The target is a transcriptional regulator from Methanospirillum, or possibly one domain of it: MRKDDFLEIIHATADLNSQTVSLIRIMILWALNDVSPDGVTARHLKGALQVHEGSLYSNLDALERMGYIQSQMTRFESKEIKMYTITPAGLEEWKKLSRWFQMITRCHEDGQ

The starting binder is a nanobody: EVQLVESGGGLVQAGGSLRLSCVASGITGGLDNMAWYRQPPGNERDWVATINKYPTNYADSVKGRFTVSRDNAKNTLYLQMNSLEPEDTATYYCWDYIRQIWGQGTLVTVSS

This is the structural model for those sequences.
């Protein structure tokens, strides 16, 4: 590993919001980025991510308080459902995470 | 019909300040789903800041220099830009990211 590659990775790590660096929070951001600008319900996220319901809601609340996701009540077929969407700030944090993953998993050999 | 109109752009010397406004018409209930973006000449639109019901999030390049505020009684979103640098030269847009509505943009030129 080259010295300037090491420093670049350290700087990129410092730019992350460390509170987003958990498996479930990364998976939530990933899933909502995948469907953006549309939203999904918590039921859909639970099924898609196959996570415990209590853990899902606590992490959705945390990401919403960070301003990275947003919930809205939407009327569908005369009932209200709660939809979650990723915000522009959340999309930008996901870009930081994605770049960081690329940096630490890439071979730093020339020509790779 | 929802419309967003930016104003306050102009020519300013490096180190100077400008305050941009975004007047939203046709919106009731506040400005909880807004963002500022900017498009430097010949480049893509870059995220600047996001406003929702939680803390404001800023791009790293503008933290500490730019401040977003709002006046819900006037349906107006503000971007206070201080310590301007030539790299801040761009057309600035406000964005309703739930309704997917852009303003027309206002040009900011920062000369050295």
């Amino acid at each position: 590993m080259r010295k300037d590659d090491f420093l670049e990775i350290i700087h990129a790590t410092a730019d992350l919001n460390s509170q987003t660096v958990s498996l479930i929070r990364i998976m939530i951001l990933w899933a909502l980025n995948d469907v953006s600008p549309d939203g999904v319900t918590a039921r859909h996220l639970k099924g898609a991510l196959q996570v415990h319901e209590g853990s899902l809601y606590s992490n959705l609340d945390a990401l919403e308080r960070m301003g990275y996701i947003q919930s809205q009540m939407t009327r569908f077929e005369s009932k209200e459902i709660k939809m979650y969407t990723i915000t522009p700030a959340g999309l930008e944090e996901w870009k930081k995470l994605s770049r960081w993953f690329q940096m630490i998993t890439r071979c730093h050999e020339d020509g790779q | 019909e929802v419309q967003l109109v930016e104003s306050g752009g102009g020519l300013v010397q490096a180190g100077g300040s400008l305050r941009l406004s975004c007047v939203a018409s046709g919106i009731t209930g506040g400005l909880d789903n807004m963002a500022w973006y900017r498009q430097p000449p010949g480049n893509e639109r870059d995220w600047v800041a996001t406003i929702n019901k939680y803390p404001t999030n800023y791009a790293d390049s503008v933290k500490g220099r730019f401040t977003v505020s709002r006046d819900n009684a006037k349906n107006t979103l503000y971007l206070q830009m201080n310590s301007l640098e030539p790299e801040d030269t761009a057309t600035y847009y406000c964005w309703d990211y739930i309704r997917q509505i852009w303003g027309q943009g206002t040009l900011v030129t920062v000369s050295s």

The site on the target includes a helix bearing Glu64, Arg65 and Met66, strands bearing Gln70, Gln72 and Ile86, and a helix bearing Pro88, Ala89, Glu92 and Lys96. All structures and binding effects here are computed predictions, not measurements. Numbering runs sequentially along each chain and follows no antibody scheme. Substitutions are always in the binder, and the residues they touch are the target's. Each step builds on the running best, initially the starting design.

Q: Tyr54 in CDR2 rests against the target's Glu64 and Arg65. Is predicted binding preserved, improved or reduced following Tyr54 to Ser?

A: Reduced. Serine hydrogen bonds to the Glu64 backbone, but the ring's packing is gone, as is the salt bridge from binder Lys53 to Glu64. One new bond apparently cannot repay those losses.

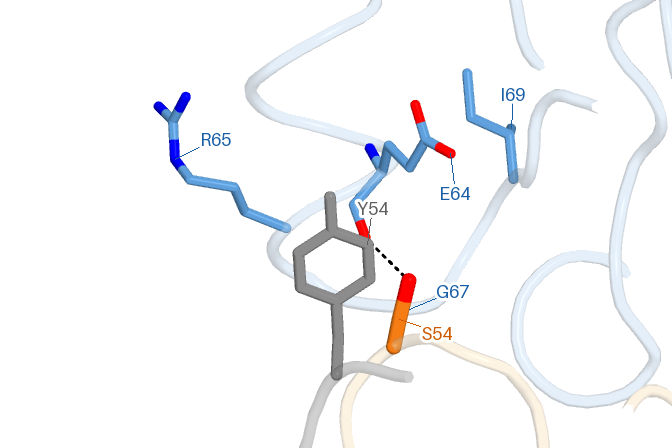
Tyr54 to Ser near Glu64 and Arg65, with the old side chain gray, the new one orange and target residues blue. Here and below, any dashes link polar atoms that lie close in one sampled model; the discussion ignores those that don't recur across predictions.

Q: In CDR2, Thr50 hydrogen bonds to the Ala89 backbone, Asn52 brushes Gly67, Gln70 and Thr87, and Tyr54 lies on Glu64 and Arg65. Would you expect Thr50 to Ser, Asn52 to Leu and Tyr54 to Met together to help engagement?

A: No, they should hinder it greatly. No reliable bound structure emerges, and the blame cannot be divided among the three.

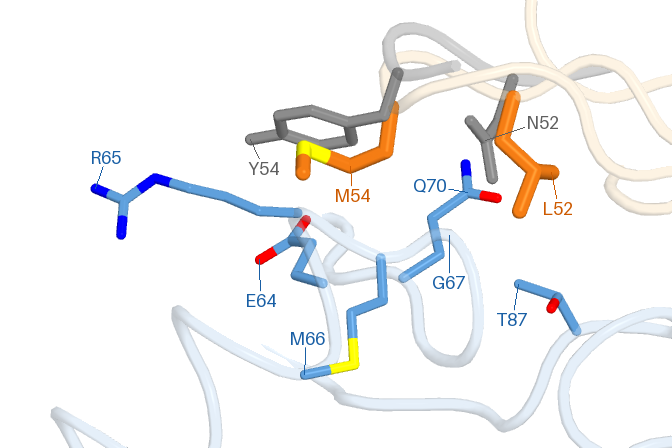
Asn52 to Leu and Tyr54 to Met on the earlier pose, near Glu64, Arg65 and Gln70.

Q: Tyr54 to Phe removes only the hydroxyl from the ring lying on Glu64 and Arg65. Is the predicted binder stronger or weaker?

A: Weaker. Phenylalanine packs against the same residues, so the contacts do not explain the loss. A polar tip may suit these charged surroundings.

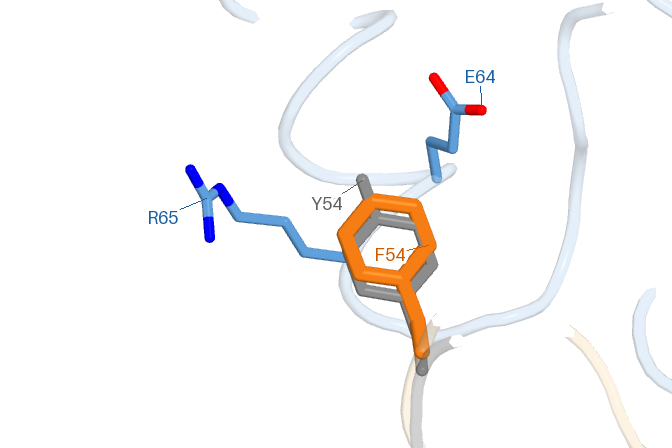
Tyr54 to Phe beside Glu64 and Arg65.

Q: Asn52 makes only light contact, Asn57 in CDR2 bonds to the Met66 backbone and touches Ala89, and Tyr97 in CDR3 bonds to Gln70 and covers Thr87 and Pro88. With Asn52 to Thr, Asn57 to Ser and Tyr97 to Thr, is the variant predicted to bind less or more avidly?

A: Far less avidly, and it cannot be placed with confidence. Shortening several contact residues at once may remove too much support.

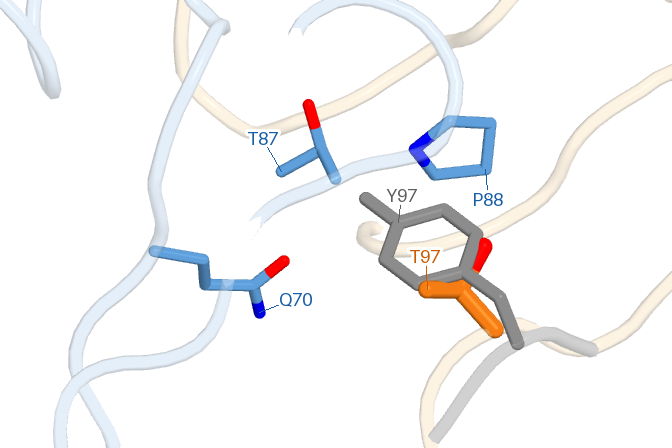
Tyr97 to Thr on the earlier pose, near Gln70, Thr87 and Pro88.

Q: Pro55 in CDR2 grazes Arg65, while in CDR3 Tyr97 engages Gln70, Thr87 and Pro88, and Gln100 touches Pro37. If Pro55 to Val, Tyr97 to Gln and Gln100 to Asn were the only differences, would predicted binding remain the same?

A: No, it would increase greatly, and all three are carried forward. Val55 packs on Met66, Gln97 lies against Gln70 and hydrogen bonds to the Ile86 backbone, and Asn100 has no lasting contact.

Elsewhere, binder Asn52 gains a bond to the Glu64 backbone, and binder Thr50 and Trp95 settle against Pro88 as Ala35 leaves it. The Thr50 bond to Ala89 and the Lys53 salt bridge disappear. The interface seems to reseat, and this step alone cannot assign the credit.

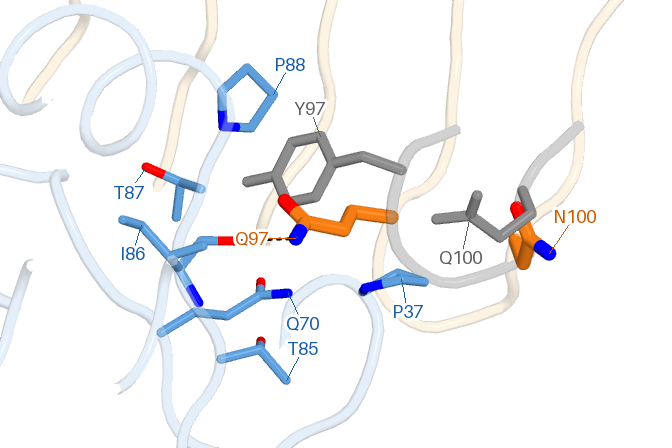
Tyr97 to Gln and Gln100 to Asn, with Pro37, Gln70, Ile86 and Pro88.

Q: Asn52 now hydrogen bonds to the Glu64 backbone. Would ordering Asn52 to Phe give me a better predicted binder?

A: No, a much worse one, with no dependable pose. Phenylalanine's side chain cannot hydrogen bond, and its bulk probably crowds the target.

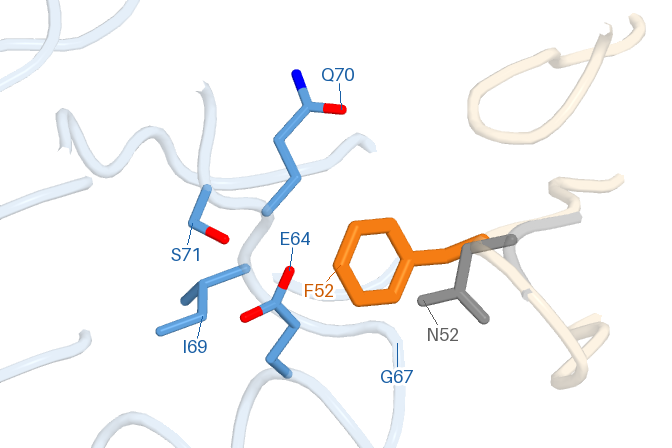
Asn52 to Phe on the earlier pose, near Glu64, Gly67 and Gln70.

Q: Asn52 bonds to the Glu64 backbone, Tyr54 covers Glu64 and Arg65, and Gln97 engages Gln70 and Ile86. Is predicted binding preserved, improved or reduced following Asn52 to Lys, Tyr54 to Glu and Gln97 to Tyr?

A: Greatly reduced, and the binding mode becomes uncertain. Two backbone bonds and the ring's packing are put at risk together, so no single cause stands out.

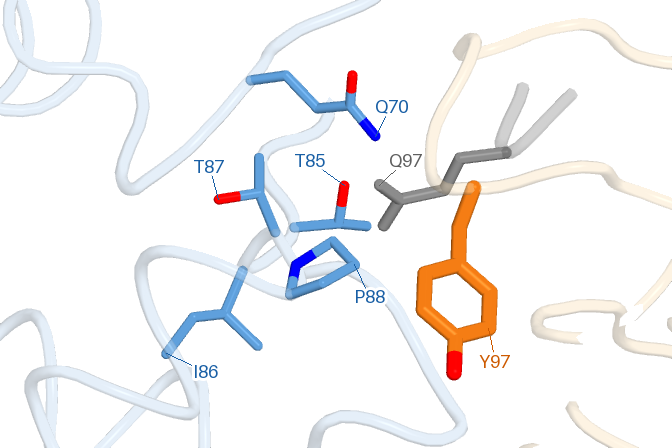
Gln97 to Tyr near Gln70, Ile86 and Pro88.

Q: Val55 packs on Met66. Would you expect Val55 to Pro, restoring the starting residue, to help engagement?

A: No, it should hinder it severely, leaving no convincing pose. This isolates position 55 as important to the earlier gain. Proline restricts the backbone and may keep CDR2 from settling against Met66.

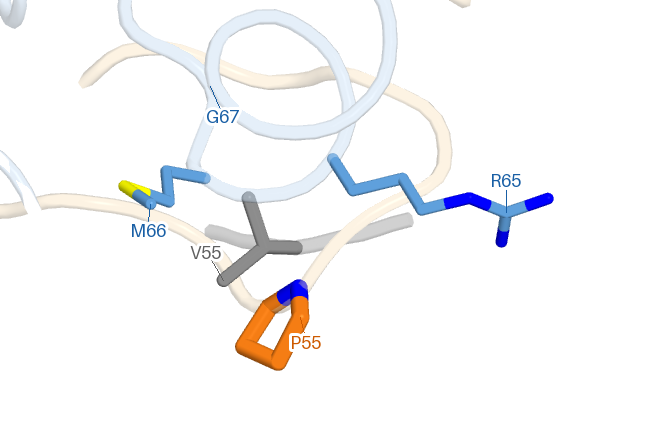
Val55 to Pro on the earlier pose, beside Arg65, Met66 and Gly67.

Q: Ile98 in CDR3 just reaches Gln70 and Gln72. Is the Ile98 to Arg variant predicted to be stronger than the running best, or weaker?

A: Weaker. Arginine packs on Gln72, so added contact does not account for the result. Its charge finds no acidic partner, which may be a cost.

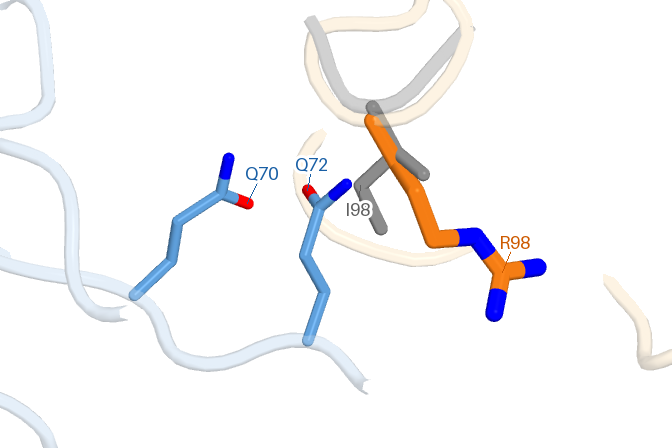
Ile98 to Arg near Gln70 and Gln72.

Q: At the same light contact with Gln70 and Gln72, is the Ile98 to Asn variant predicted to bind less or more avidly?

A: About equally avidly, so isoleucine stays. Asn98 rests on Gln72 and hydrogen bonds to it through its own backbone. A neutral side chain of similar size seems tolerated.

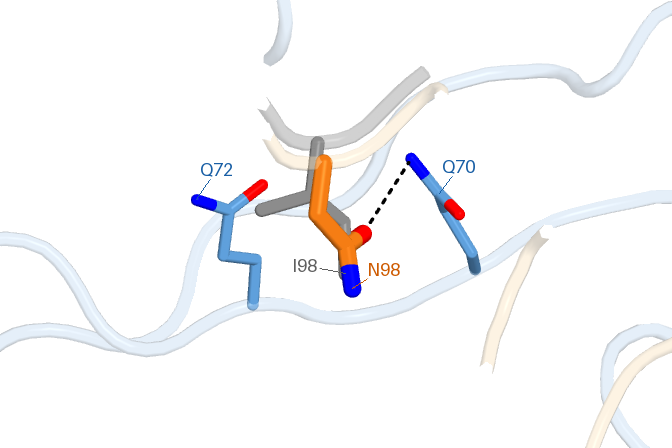
Ile98 to Asn near Gln70 and Gln72.

Q: Tyr54 covers Glu64 and Arg65, Gln97 engages Gln70 and Ile86, and Ile98 skims Gln70 and Gln72. With Tyr54 to Phe, Gln97 to Glu and Ile98 to Trp, would predicted binding remain the same?

A: No, it would decrease greatly. Phe54 keeps the packing, Glu97 bonds to Gln70, and Trp98 lies on both glutamines and bonds to Gln72. However, the Ile86 backbone bond is lost, and binder Tyr37 and Thr50 leave Pro88. Those contacts may be worth more than the new ones.

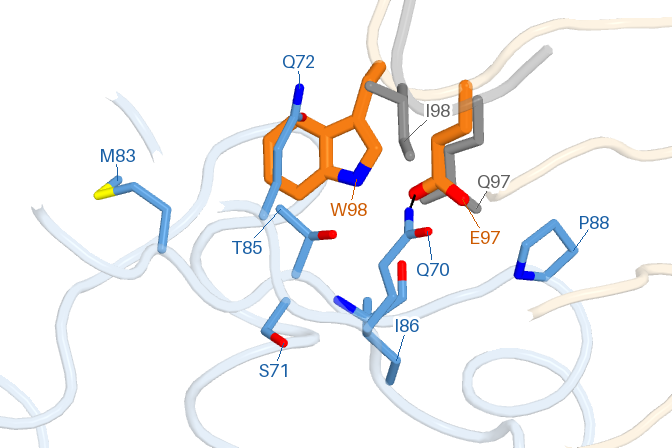
Gln97 to Glu and Ile98 to Trp, with Gln70, Gln72, Ile86 and Pro88.

Q: Tyr54 still lies across Glu64 and Arg65. Would ordering Tyr54 to Ala give me a better predicted binder?

A: No, a far worse one that lacks a well-defined pose. A methyl group probably replaces neither the ring's surface nor its polar tip.

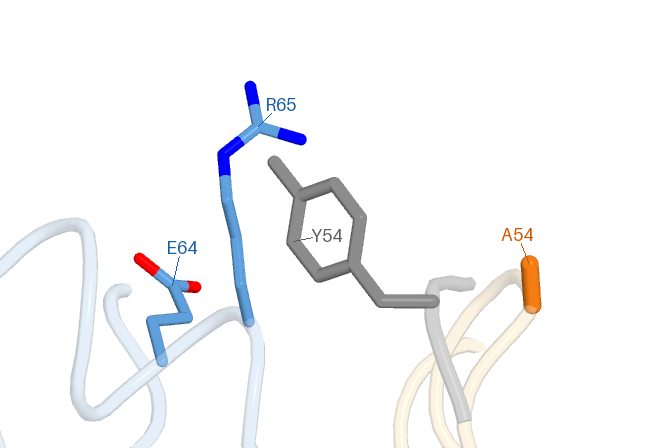
Tyr54 to Ala on the earlier pose, beside Glu64 and Arg65.

Q: Asn33 in CDR1 hydrogen bonds to Gln70 in the starting design but only grazes it in the running best. Is predicted binding preserved, improved or reduced following Asn33 to Gly?

A: Improved, and Gly33 is carried forward. Its own contact with Gln70 remains faint, while binder Ile98 now packs on Gln72 and binder Thr50 eases off Pro88. Removing an underused side chain may let the loops fit closer to the target's strand.

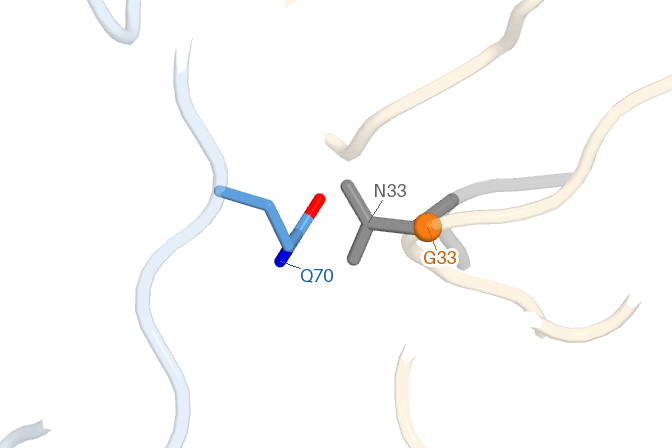
Asn33 to Gly beside Gln70.

Q: With Gly33 in place, Val55 still packs on Met66. Would you expect Val55 to Pro to help engagement in this setting?

A: No, it should again hinder it badly, and the pose becomes unreliable. Gly33 does not rescue proline, which suggests a problem local to CDR2.

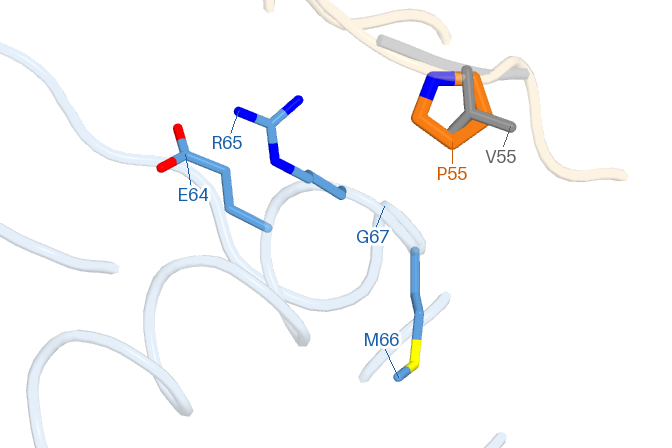
Val55 to Pro near Glu64, Arg65, Met66 and Gly67.

Q: Asn57 sits against Ala89. Is the Asn57 to Gln variant predicted to be stronger than the running best, or weaker?

A: Much weaker. Glutamine keeps the Ala89 contact and bonds to the Met66 backbone, so the contacts leave the drop unexplained. Its extra methylene may fit poorly between the two helices.

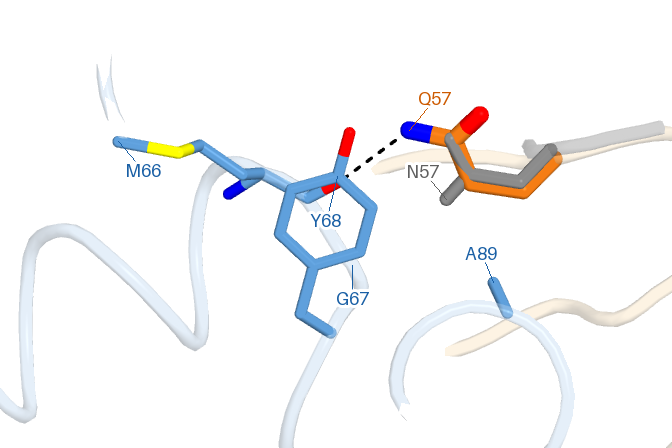
Asn57 to Gln among Met66, Gly67, Tyr68 and Ala89.

Q: Gly33 grazes Gln70, Lys53 in CDR2 brushes Glu64 and Ser71, and Ile98 packs on Gln70 and Gln72. With Gly33 to Ala, Lys53 to Arg and Ile98 to Ser, is the variant predicted to bind less or more avidly?

A: Far less avidly. Ala33 packs on Gln70, Arg53 forms a salt bridge with Glu64, and binder Thr50 returns to Pro88, but Ser98 hardly reaches Gln72. Lost packing at 98 or crowding at 33 could be responsible.

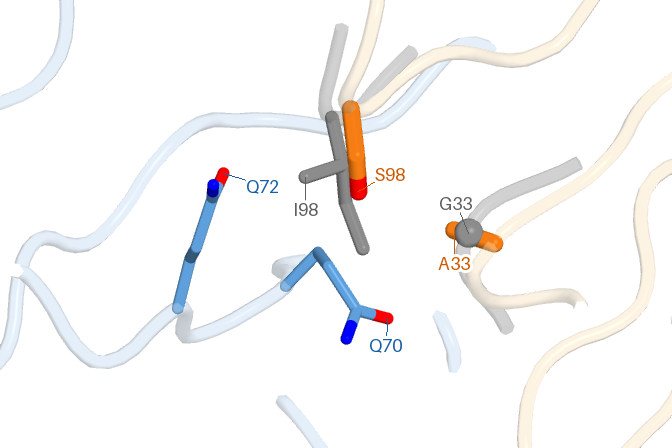
Ile98 to Ser and Gly33 to Ala, with Gln70 and Gln72.

Q: Val55 rests on Met66. If Val55 to Ala were the only difference from the running best, would predicted binding remain the same?

A: No, it would increase, and Ala55 is carried forward. Alanine still packs on Met66. A methyl group seems sufficient, perhaps allowing a closer fit than branched valine without the constraint of proline.

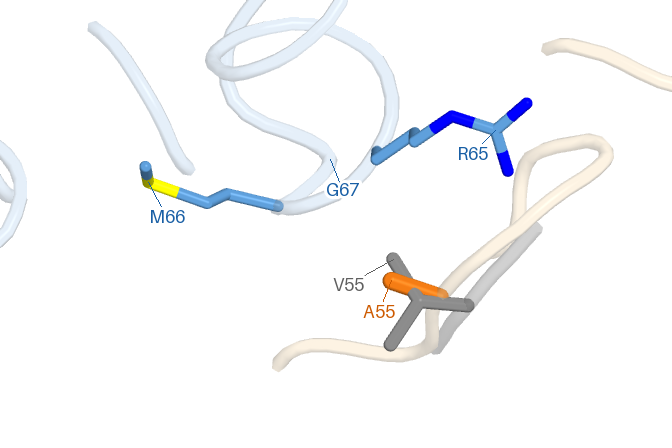
Val55 to Ala beside Arg65, Met66 and Gly67.

Q: Tyr54 lies on acidic Glu64 and basic Arg65. Would ordering Tyr54 to Arg give me a better predicted binder?

A: No, a much worse one. Arginine keeps the packing and forms salt bridges with Asp61 and Glu64, but sits near the like charge of Arg65. Binder Gln97 gains a bond to Gln70, while binder Asp32 and Gly33 lose theirs and Asn52 loses its bond to Glu64. Repulsion and a shifted fit plausibly outweigh the salt bridges.

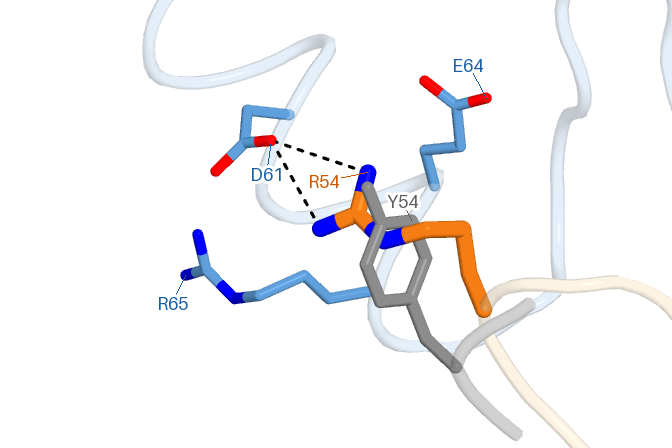
Tyr54 to Arg among Asp61, Glu64 and Arg65.

The best design overall carries Asn33 to Gly, Pro55 to Ala, Tyr97 to Gln and Gln100 to Asn. It has a confidently modelled interface and is predicted to bind far better than the start: EVQLVESGGGLVQAGGSLRLSCVASGITGGLDGMAWYRQPPGNERDWVATINKYATNYADSVKGRFTVSRDNAKNTLYLQMNSLEPEDTATYYCWDQIRNIWGQGTLVTVSS

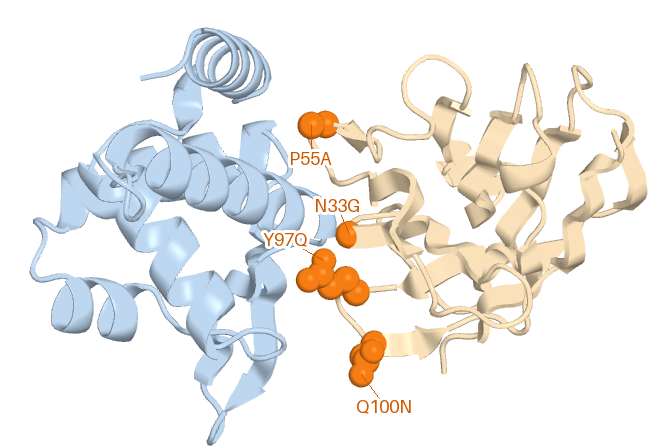
The final complex, with the target pale blue, the binder pale orange and side chains that differ from the start as orange spheres.

Along the target's Glu64 to Met66, the predictions favor a closely fitted CDR2. That means tyrosine at 54, alanine at 55 against Met66, and asparagines at 52 and 57 bonding to the target's backbone. At Gln70 and Gln72, they favor glycine at 33, whose backbone joins binder Asp32 in bonding to Gln70, and a medium-sized neutral residue at 98. Binder Gln97 bonds to the Ile86 backbone, though its benefit is never isolated.

The target's Pro88 is cradled by binder Tyr37, Trp47, Thr50 and Trp95, a largely aromatic surface that appears worth keeping. Binder Asp60 forms a salt bridge with Lys96 but lies near the target's acidic Asp15 and Glu92, and binder Lys63 lies near Lys96. Whether easing those like-charge pairs would help is untested.

The predictions disfavor proline at 55, a bulky ring at 52, a longer amide at 57, arginine at 98 and every tested replacement for Tyr54. On this target, they favor preserving the close fit over adding salt bridges or contacts at its expense.